How does a small helical protein grip a surface that mixes charged side chains, hydrogen-bonding groups and exposed nonpolar patches? Every polar group it covers gives up water and needs a partner in return, while every nonpolar patch calls for a matching shape. That is the problem posed by the helices and loops of this site on thiamine-phosphate pyrophosphorylase from Bacteroides.

Target sequence: MKLIIITSPDFIPDEARIVTELFKAGLDLLHVRKPDADVHAVENLLQGIAPEYRTRIVIHDFFSLKDKYLLGGIHLNSRHPEAPANYEGILSRACHSLEEVETTVSLFNYVLMSPVYDSISKQGYRSGYSKVELKQAQESGVIHEKVVALGGISEVNLAEIKSLGFGGAALLGDIWNRYHTWKDAEELLAHFRRLKKIA

The starting design is an 81-residue minibinder with two helices: SAERERRKRRLKRLYKAVMRIADRFFARLDRREDRALAAAGGEGEEAERIRRRFKRIRHFYSDIFVMILEDIQMAIYLLDN

The predicted pose of the binder on its target:
């Protein structure tokens, strides 16, 4: 099962070096999502990441950077709902329901299905799926190797995600909020290696 | 919409507030560890036992804060995607 990391919306101290170390530890893809950043700040991050990993980077914004830096691909979202003309590369999008996955997944290399798990603060946004719903989606073939789970993912549920037939899991807060609270890159990398053994 | 943007701003403020609480909590925890290490002489078997104990405490509370912070971040993410 693939592991994907989505960047924090804010830039993090030593971020490019930490990302390079995550790739060395076996990260499959990095999604660069900096919704409030200017293009120069995103370029500075990309320039700091070891160049051999650029083909494993997927960007959510500034799609012209894909060819400029020979990145892996782009991710379509509500800010950028369409690919550039004659696009070649990894193409992914967000999906917010099983129906959306079923109707769109054939057009993409993979899709991010979110949220998979419930949150504590669920008022005003979509809730996750029951274990029964996920199992039925697996049995019907809606969940398969092109579907990546996002939302509420951590060490405690990663094995379940794998057993449900998801092709990958995408991590955001489990990585970056943990780095913030530990302030220790080596402990973060050890945590990531534990996740990688489960995947 | 104006409602979506107000909700997003509220969630961003909440995220920052929880981050500040976590920062203050861990700064206090670090100072307690420093005092315990100083009382034990800073080195040796006792100091290593203290470091391991505080690491376990730090990881326990980090898991709680990370869960809360991720919840807020996902709510913000879903408003944009």
């Amino acid at each position: 099962m693939k592991l994907i990391i989505i960047t924090s919306p804010d830039f993090i101290p030593d971020e490019a070096r930490i990302v390079t170390e995550l790739f060395k530890a076996g990260l499959d893809l990095l999604h660069v999502r900096k919704p409030d950043a200017d293009v120069h700040a995103v370029e500075n991050l990309l320039q700091g990441i070891a160049p051999e990993y650029r083909t494993r980077i997927v960007i959510h914004d500034f799609f012209s950077l894909k060819d400029k830096y020979l990145l892996g691909g782009i991710h379509l979202n509500s800010r950028h709902p369409e690919a550039p003309a004659n696009y070649e590369g990894i193409l992914s999008r967000a999906c917010h329901s099983l129906e959306e996955v079923e109707t769109t997944v054939s057009l993409f290399n993979y899709v991010l299905m979110s949220p998979v798990y419930d949150s504590i603060s669920k008022q005003g946004y979509r809730s996750g799926y029951s274990k029964v719903e996920l199992k039925q989606a697996q049995e019907s073939g809606v969940i398969h190797e092109k579907v990546v789970a996002l939302g509420g993912i951590s060490e405690v549920n990663l094995a379940e995600i794998k057993s449900l037939g998801f092709g990958g899991a995408a991590l955001l807060g489990d990585i970056w909020n943990r780095y913030h609270t530990w302030k220790d890159a080596e402990e973060l990398l050890a945590h990531f290696r534990r996740l990688k053994k489960i995947a | 919409s104006a409602e979506r943007e107000r909700r997003k701003r509220r969630l961003k403020r909440l995220y920052k507030a929880v981050m500040r609480i976590a920062d203050r909590f861990f700064a206090r925890l670090d100072r307690r560890e420093d005092r315990a290490l100083a009382a034990a002489g800073g080195e040796g078997e006792e100091a290593e036992r203290i470091r391991r104990r505080f690491k376990r405490i730090r990881h326990f509370y980090s898991d709680i804060f990370v869960m809360i912070l991720e919840d807020i971040q996902m709510a913000i993410y879903l408003l944009d995607n």

All structures and changes in binding described here are computed, and none has been checked by experiment. Each variant is made from the working design, meaning the best so far, and compared with it. Substitutions always refer to the binder.

What happens when L69N puts a polar amide in place of a leucine on helix 2?

Result: Predicted binding is essentially unchanged, and L69 stays. The leucine rests against target N177, which the asparagine only grazes. Elsewhere, binder D23 gains a salt bridge to target K183 and binder S62 settles against target W182, perhaps offsetting the loss.

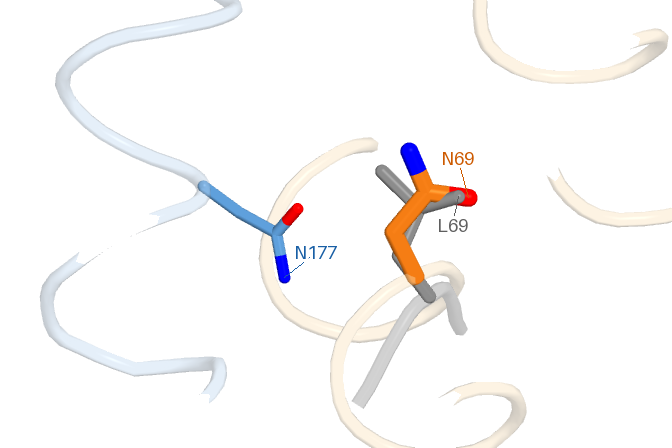
L69N beside target N177, with the old side chain in gray, the new one in orange and the target in blue. In every panel, a dashed line is a polar contact in that particular model; only those that persist from model to model count as bonds in the text.

How does the binder respond to I68V, Q73S and N81W together?

Result: The calculation strongly disfavors this variant, and it is dropped. The terminal N81 makes a backbone hydrogen bond to target H96; tryptophan instead spreads over target N77, S78, A94 and H96. V68 loses a marginal contact with target I120, while S73 keeps the hydrogen bond to target N177. A bulky ring may suit that largely polar patch poorly, but no single substitution can be blamed.

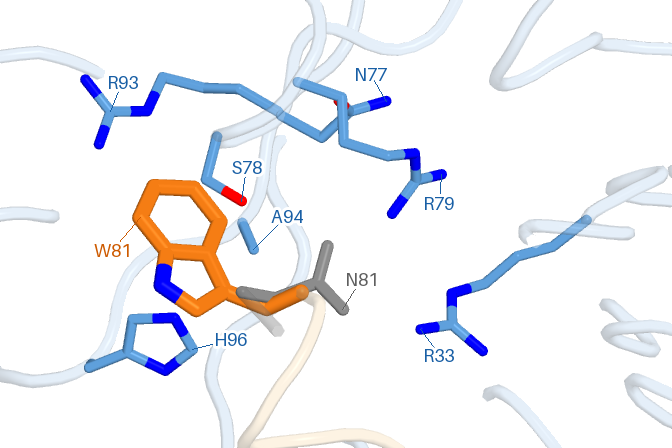
N81W among target N77, S78, A94 and H96.

What about combining K12R, D23T and A75M?

Result: Predicted binding is reduced, so none is kept. R12 preserves the salt bridge to target D36, and M75 touches target Y125 as alanine does. T23, however, gives up the hydrogen bond to target H180, and binder D71 loses its bond to the backbone of target S121. Those lost bonds are a plausible cost.

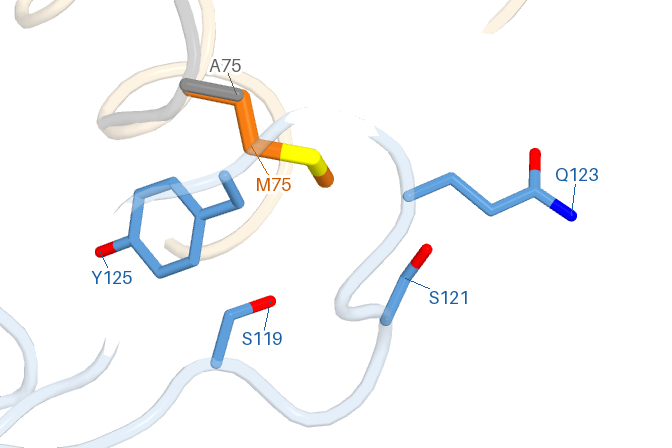
A75M with target S119, S121, Q123 and Y125.

What does a positive charge do when Q73R introduces it?

Result: The substitution is predicted to be neutral, and Q73 remains. Arginine abandons the hydrogen bond to target N177, lies along target P9 and L172, and forms a salt bridge with target D10. It appears to exchange one set of interactions for another of similar worth.

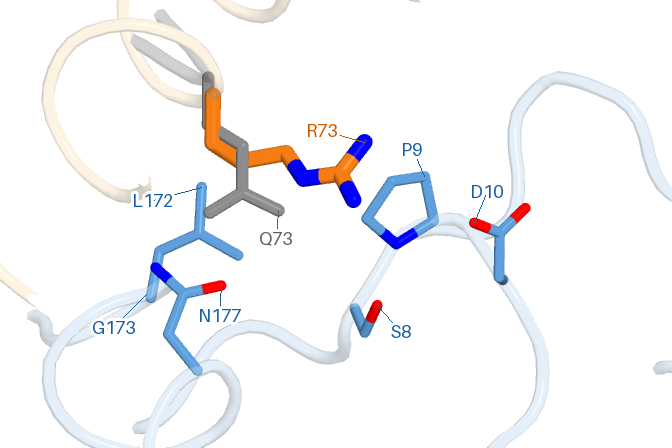
Q73R with target P9, D10, L172 and N177.

On helix 1, how does Y15W, one aromatic ring for another, fare?

Result: This variant is predicted to bind more weakly, and tyrosine stays. Y15 hydrogen-bonds to target N177, whereas tryptophan hardly reaches it. The likely requirement is a well-placed hydroxyl, which an indole ring cannot supply.

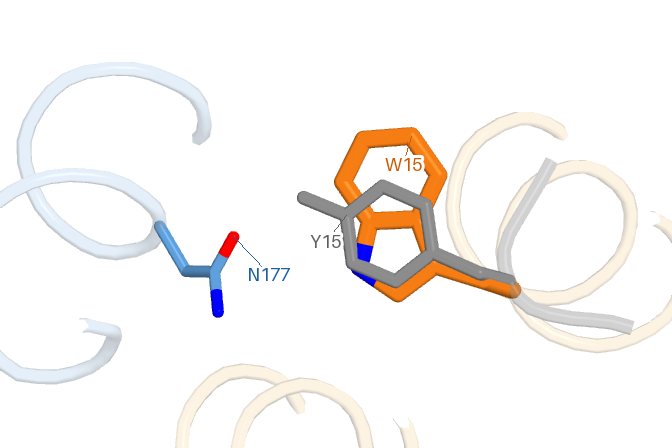
Y15W next to target N177.

What follows from S62P in helix 2?

Result: The predicted effect is strongly negative, and S62 is retained. Serine hydrogen-bonds to target T181 and W182; proline touches both but bonds to neither. Proline also lacks a backbone amide hydrogen, so it may disturb the helix where it meets the target.

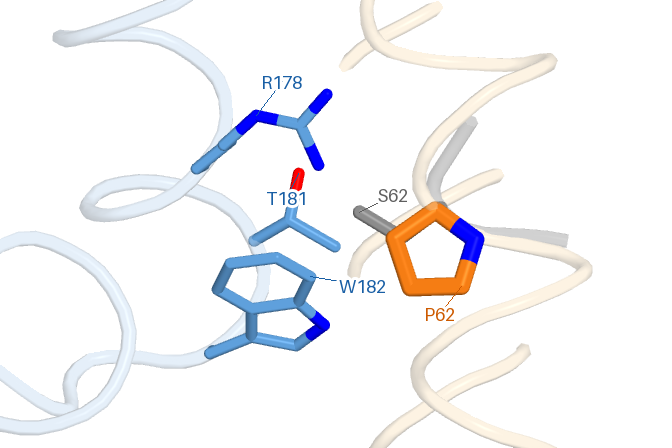
S62P with target R178, T181 and W182.

Suppose E70N replaces a carboxylate with a shorter, neutral amide: what then?

Result: Predicted binding is improved, and E70N enters the working design. Both side chains lie against target G173, but asparagine adds a hydrogen bond to target N177. Removing a negative charge near target D174 may also help. Binder D23 again pairs with target K183 and binder S62 meets target W182, but these gains also occur in neutral variants, so the local change is the likelier cause.

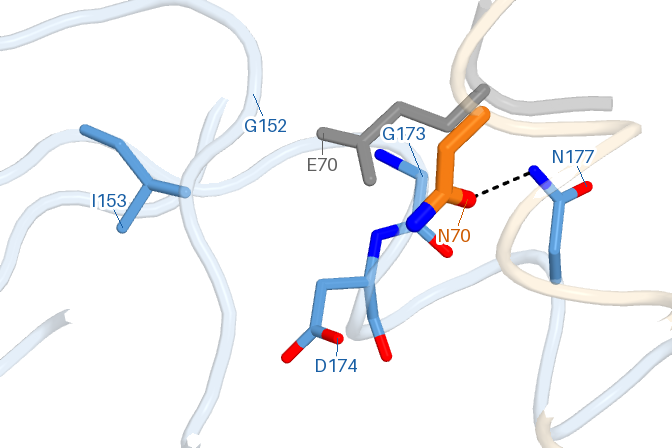
E70N with target G173, D174 and N177.

Where do L14R, M67K and D80Y take this new working design?

Result: The calculation shows no clear preference, and the set is left behind. R14 gains a hydrogen bond to target S121 as binder D71 loses one, and K67 loses methionine's contact with target I120. Y80 trades the salt bridge to target R33 for contact and a backbone hydrogen bond with target R79, while binder K8 pairs with target D36. Gains and losses may simply cancel.

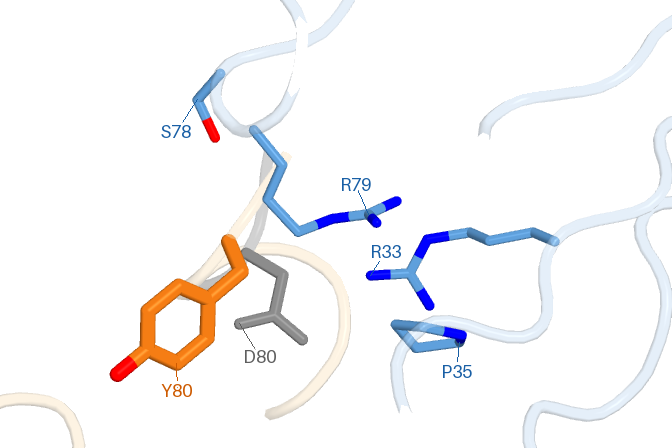
D80Y with target R33, P35, S78 and R79.

What is the joint effect of R7L, D23S and Q73T?

Result: Predicted binding holds about level, and the working design stands. L7 loses arginine's contact with target Y125, S23 loses the salt bridge to target K183, and binder F26 and R58 lose contacts with target T181. T73 still touches target L172 and hydrogen-bonds to target N177, to which binder L69 adds a backbone bond. The lost contacts seem either minor or compensated.

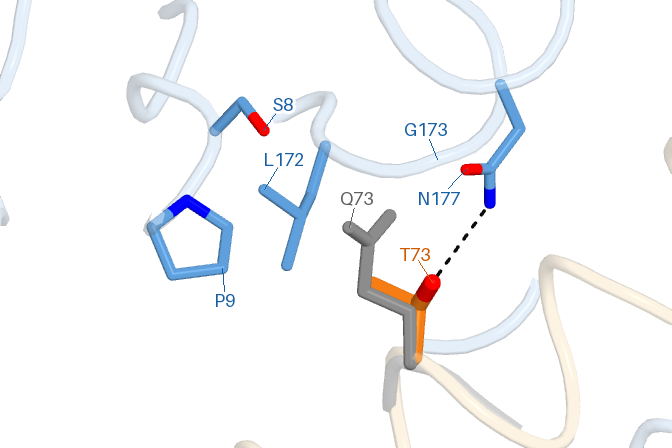
Q73T with target L172, G173 and N177.

How does M19L, an exchange of nonpolar side chains, turn out?

Result: The variant is predicted to bind more tightly, and L19 is carried forward. Both residues lean on target H180, and elsewhere binder D71 gains a hydrogen bond to target Y125. The less flexible leucine may be cheaper to hold in place, although the contacts at position 19 do not explain the gain.

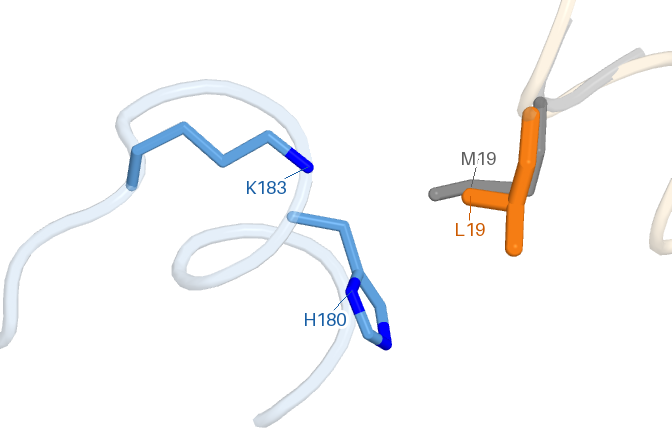
M19L beside target H180 and K183.

And what of L14V, on the same helix?

Result: The predicted effect is negligible, so L14 stays. Leucine only brushes target Q123, and valine makes no lasting contact, which suggests there is little here to lose.

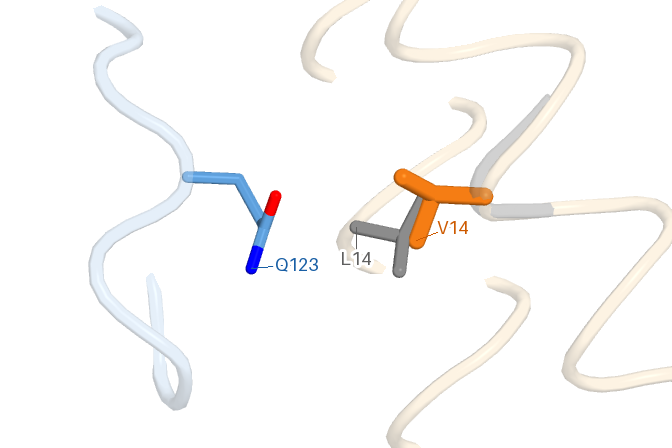
L14V near target Q123.

What happens if V66Q places a longer, polar side chain on helix 2?

Result: It is predicted to be deleterious and is not adopted. Glutamine keeps valine's contacts with target N177 and R178 and adds hydrogen bonds to target R178 and T181. However, the salt bridge between binder D63 and target R178 disappears. The new bonds probably fail to repay that loss and the cost of stripping water from an amide.

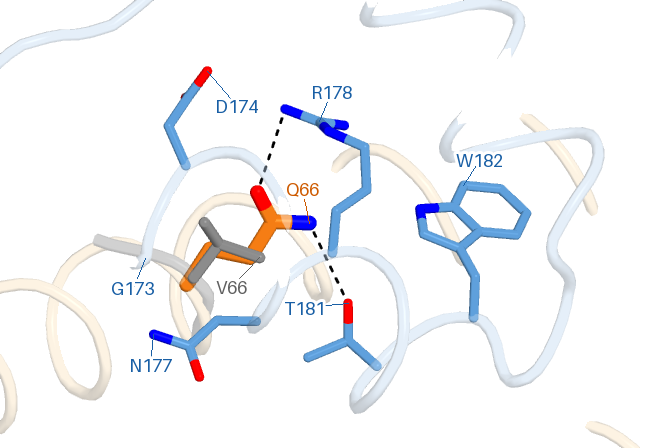
V66Q with target N177, R178 and T181.

How does the combination of K12N, M67P and D71R behave?

Result: The calculation favors it, and all three substitutions join the working design. N12 loses the salt bridge to target D36, and P67 loses contact with target I120. R71 rests against I120 but gives up aspartate's hydrogen bonds to target S119, I120, S121 and Y125.

Among other shifts, binder D23 exchanges its salt bridge to target K183 for a hydrogen bond to target H180, and binder K55 and L78 gain contacts with target E187 and S114, respectively. Burying aspartate against the loop may cost more than its bonds return, but the contacts do not readily explain the outcome, and no substitution can take the credit alone.

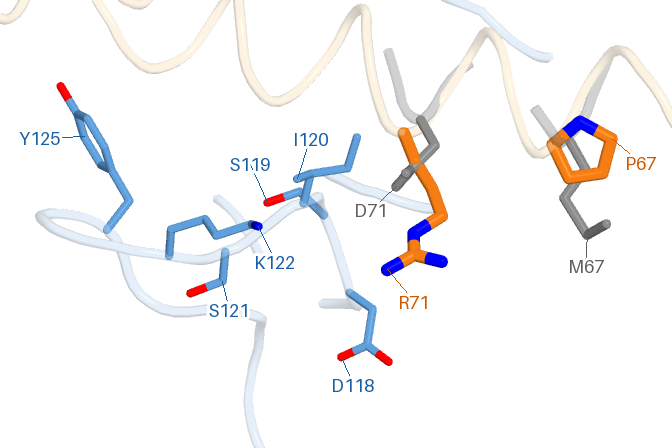
D71R and M67P with target S119, I120, S121 and Y125.

Back at position 69, what does L69K do?

Result: Predicted binding is sharply reduced, and leucine stays. Lysine still lies against target N177, but binder R58 loses its hydrogen bond to the backbone of target T181. Since asparagine is tolerated here in the starting design, the trouble is more plausibly lysine's charge or length than polarity itself.

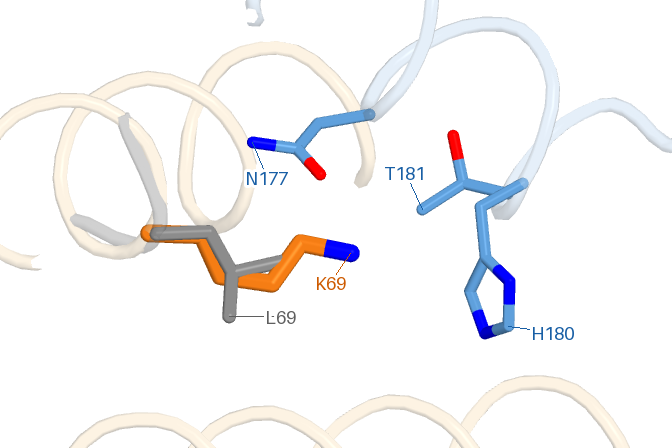
L69K with target N177, H180 and T181.

How does R7Y affect the interface near the start of helix 1?

Result: It is predicted to be neutral, and R7 is kept. Either side chain sits against target K122, so this contact seems not to depend on a charge at position 7.

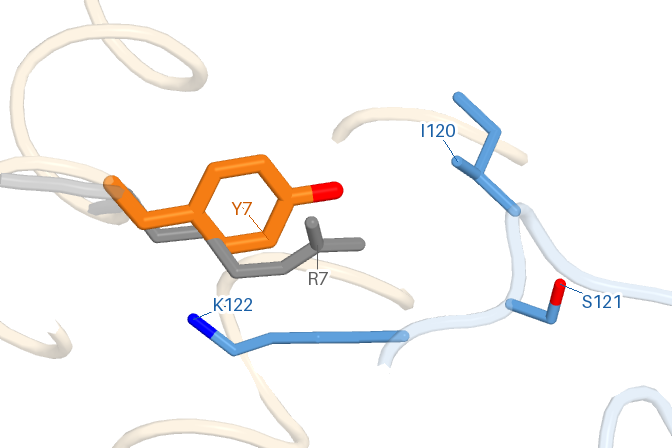
R7Y with target I120, S121 and K122.

What comes of H59Q, an amide for an imidazole?

Result: The variant is predicted to bind far more weakly and is set aside. Histidine fits against target W182 and E187, while glutamine merely skims W182. Binder K55 also loses its close fit with target E187, and binder R58 its bond to the backbone of target T181. The flat ring may help seat this whole stretch of helix.

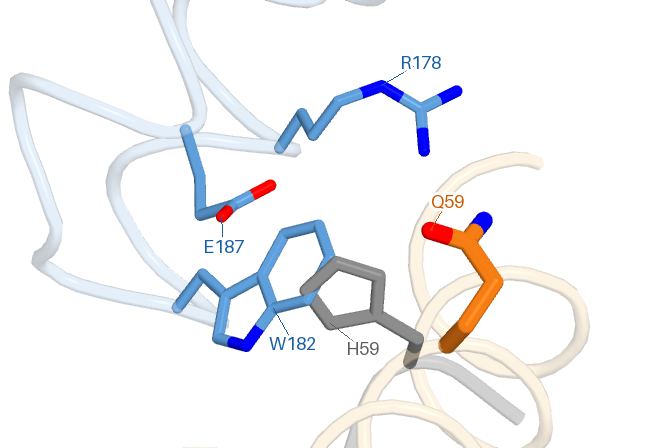
H59Q with target R178, W182 and E187.

What do Y15S, R71F and M74T do in combination?

Result: The predicted effect is large and negative, so the working design is unaltered. S15 loses the hydrogen bond to target N177. T74 keeps contact with target G151 but loses target S119 and L150, while F71 touches target S119 and I120. Binder K55 loses its salt bridge to target E187, and binder H59 parts from target W182. Losing tyrosine's bond echoes Y15W, though the individual contributions cannot be separated.

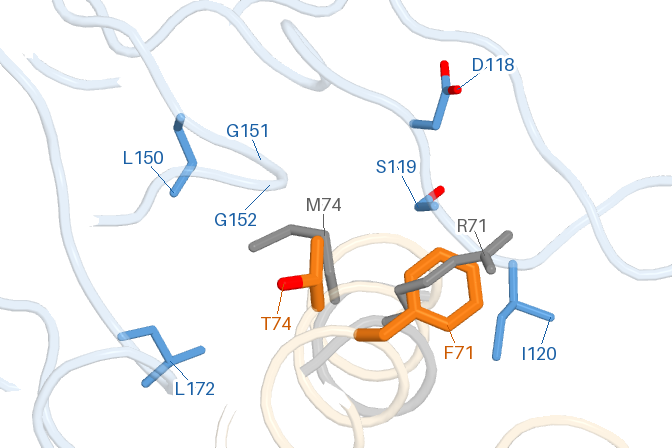
R71F and M74T with target S119, I120, L150 and G151.

The best design overall carries K12N, M19L, M67P, E70N and D71R. It is predicted to bind much more tightly than the start, and its interface is modelled with confidence.

Final sequence: SAERERRKRRLNRLYKAVLRIADRFFARLDRREDRALAAAGGEGEEAERIRRRFKRIRHFYSDIFVPILNRIQMAIYLLDN

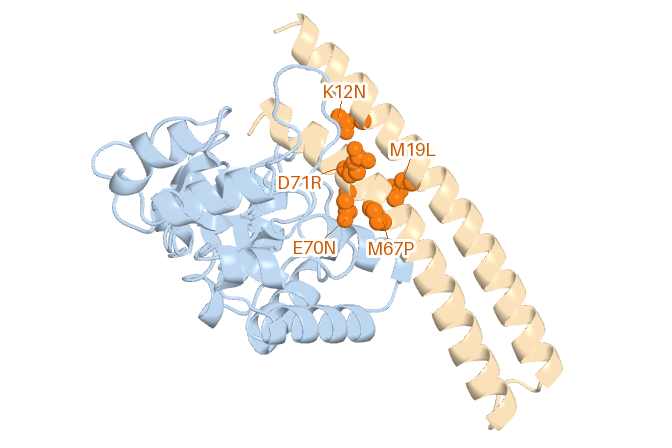
The whole final complex, with the target in pale blue, the binder in pale orange and the side chains that differ from the start as orange spheres.

What, then, does this target want? The predictions favor a binder that surrounds target N177 with neutral hydrogen-bonding partners, notably tyrosine at 15 and asparagine at 70, supported by a compact valine at 66 and an uncharged residue at 69. Nearby, they favor leucine at 19 against target H180, serine at 62 bonding to target T181 and W182, and histidine at 59 against target W182 and E187. Binder K55 and D63 add salt bridges, and binder M74, Y77 and L78 supply bulky contacts around target L150 and P115, though none of these is tested alone. Binder positions 7, 14 and 73 accept some variety, and N12, P67 and R71 are supported only as a set.

The calculations argue against proline at 62, lysine at 69, tryptophan at 15 and glutamine at 59 or 66. More broadly, they favor side chains that fit while preserving their neighbors' interactions along the target surface from N177 to E187, and they do not reliably reward an extra hydrogen bond or salt bridge that displaces an existing one.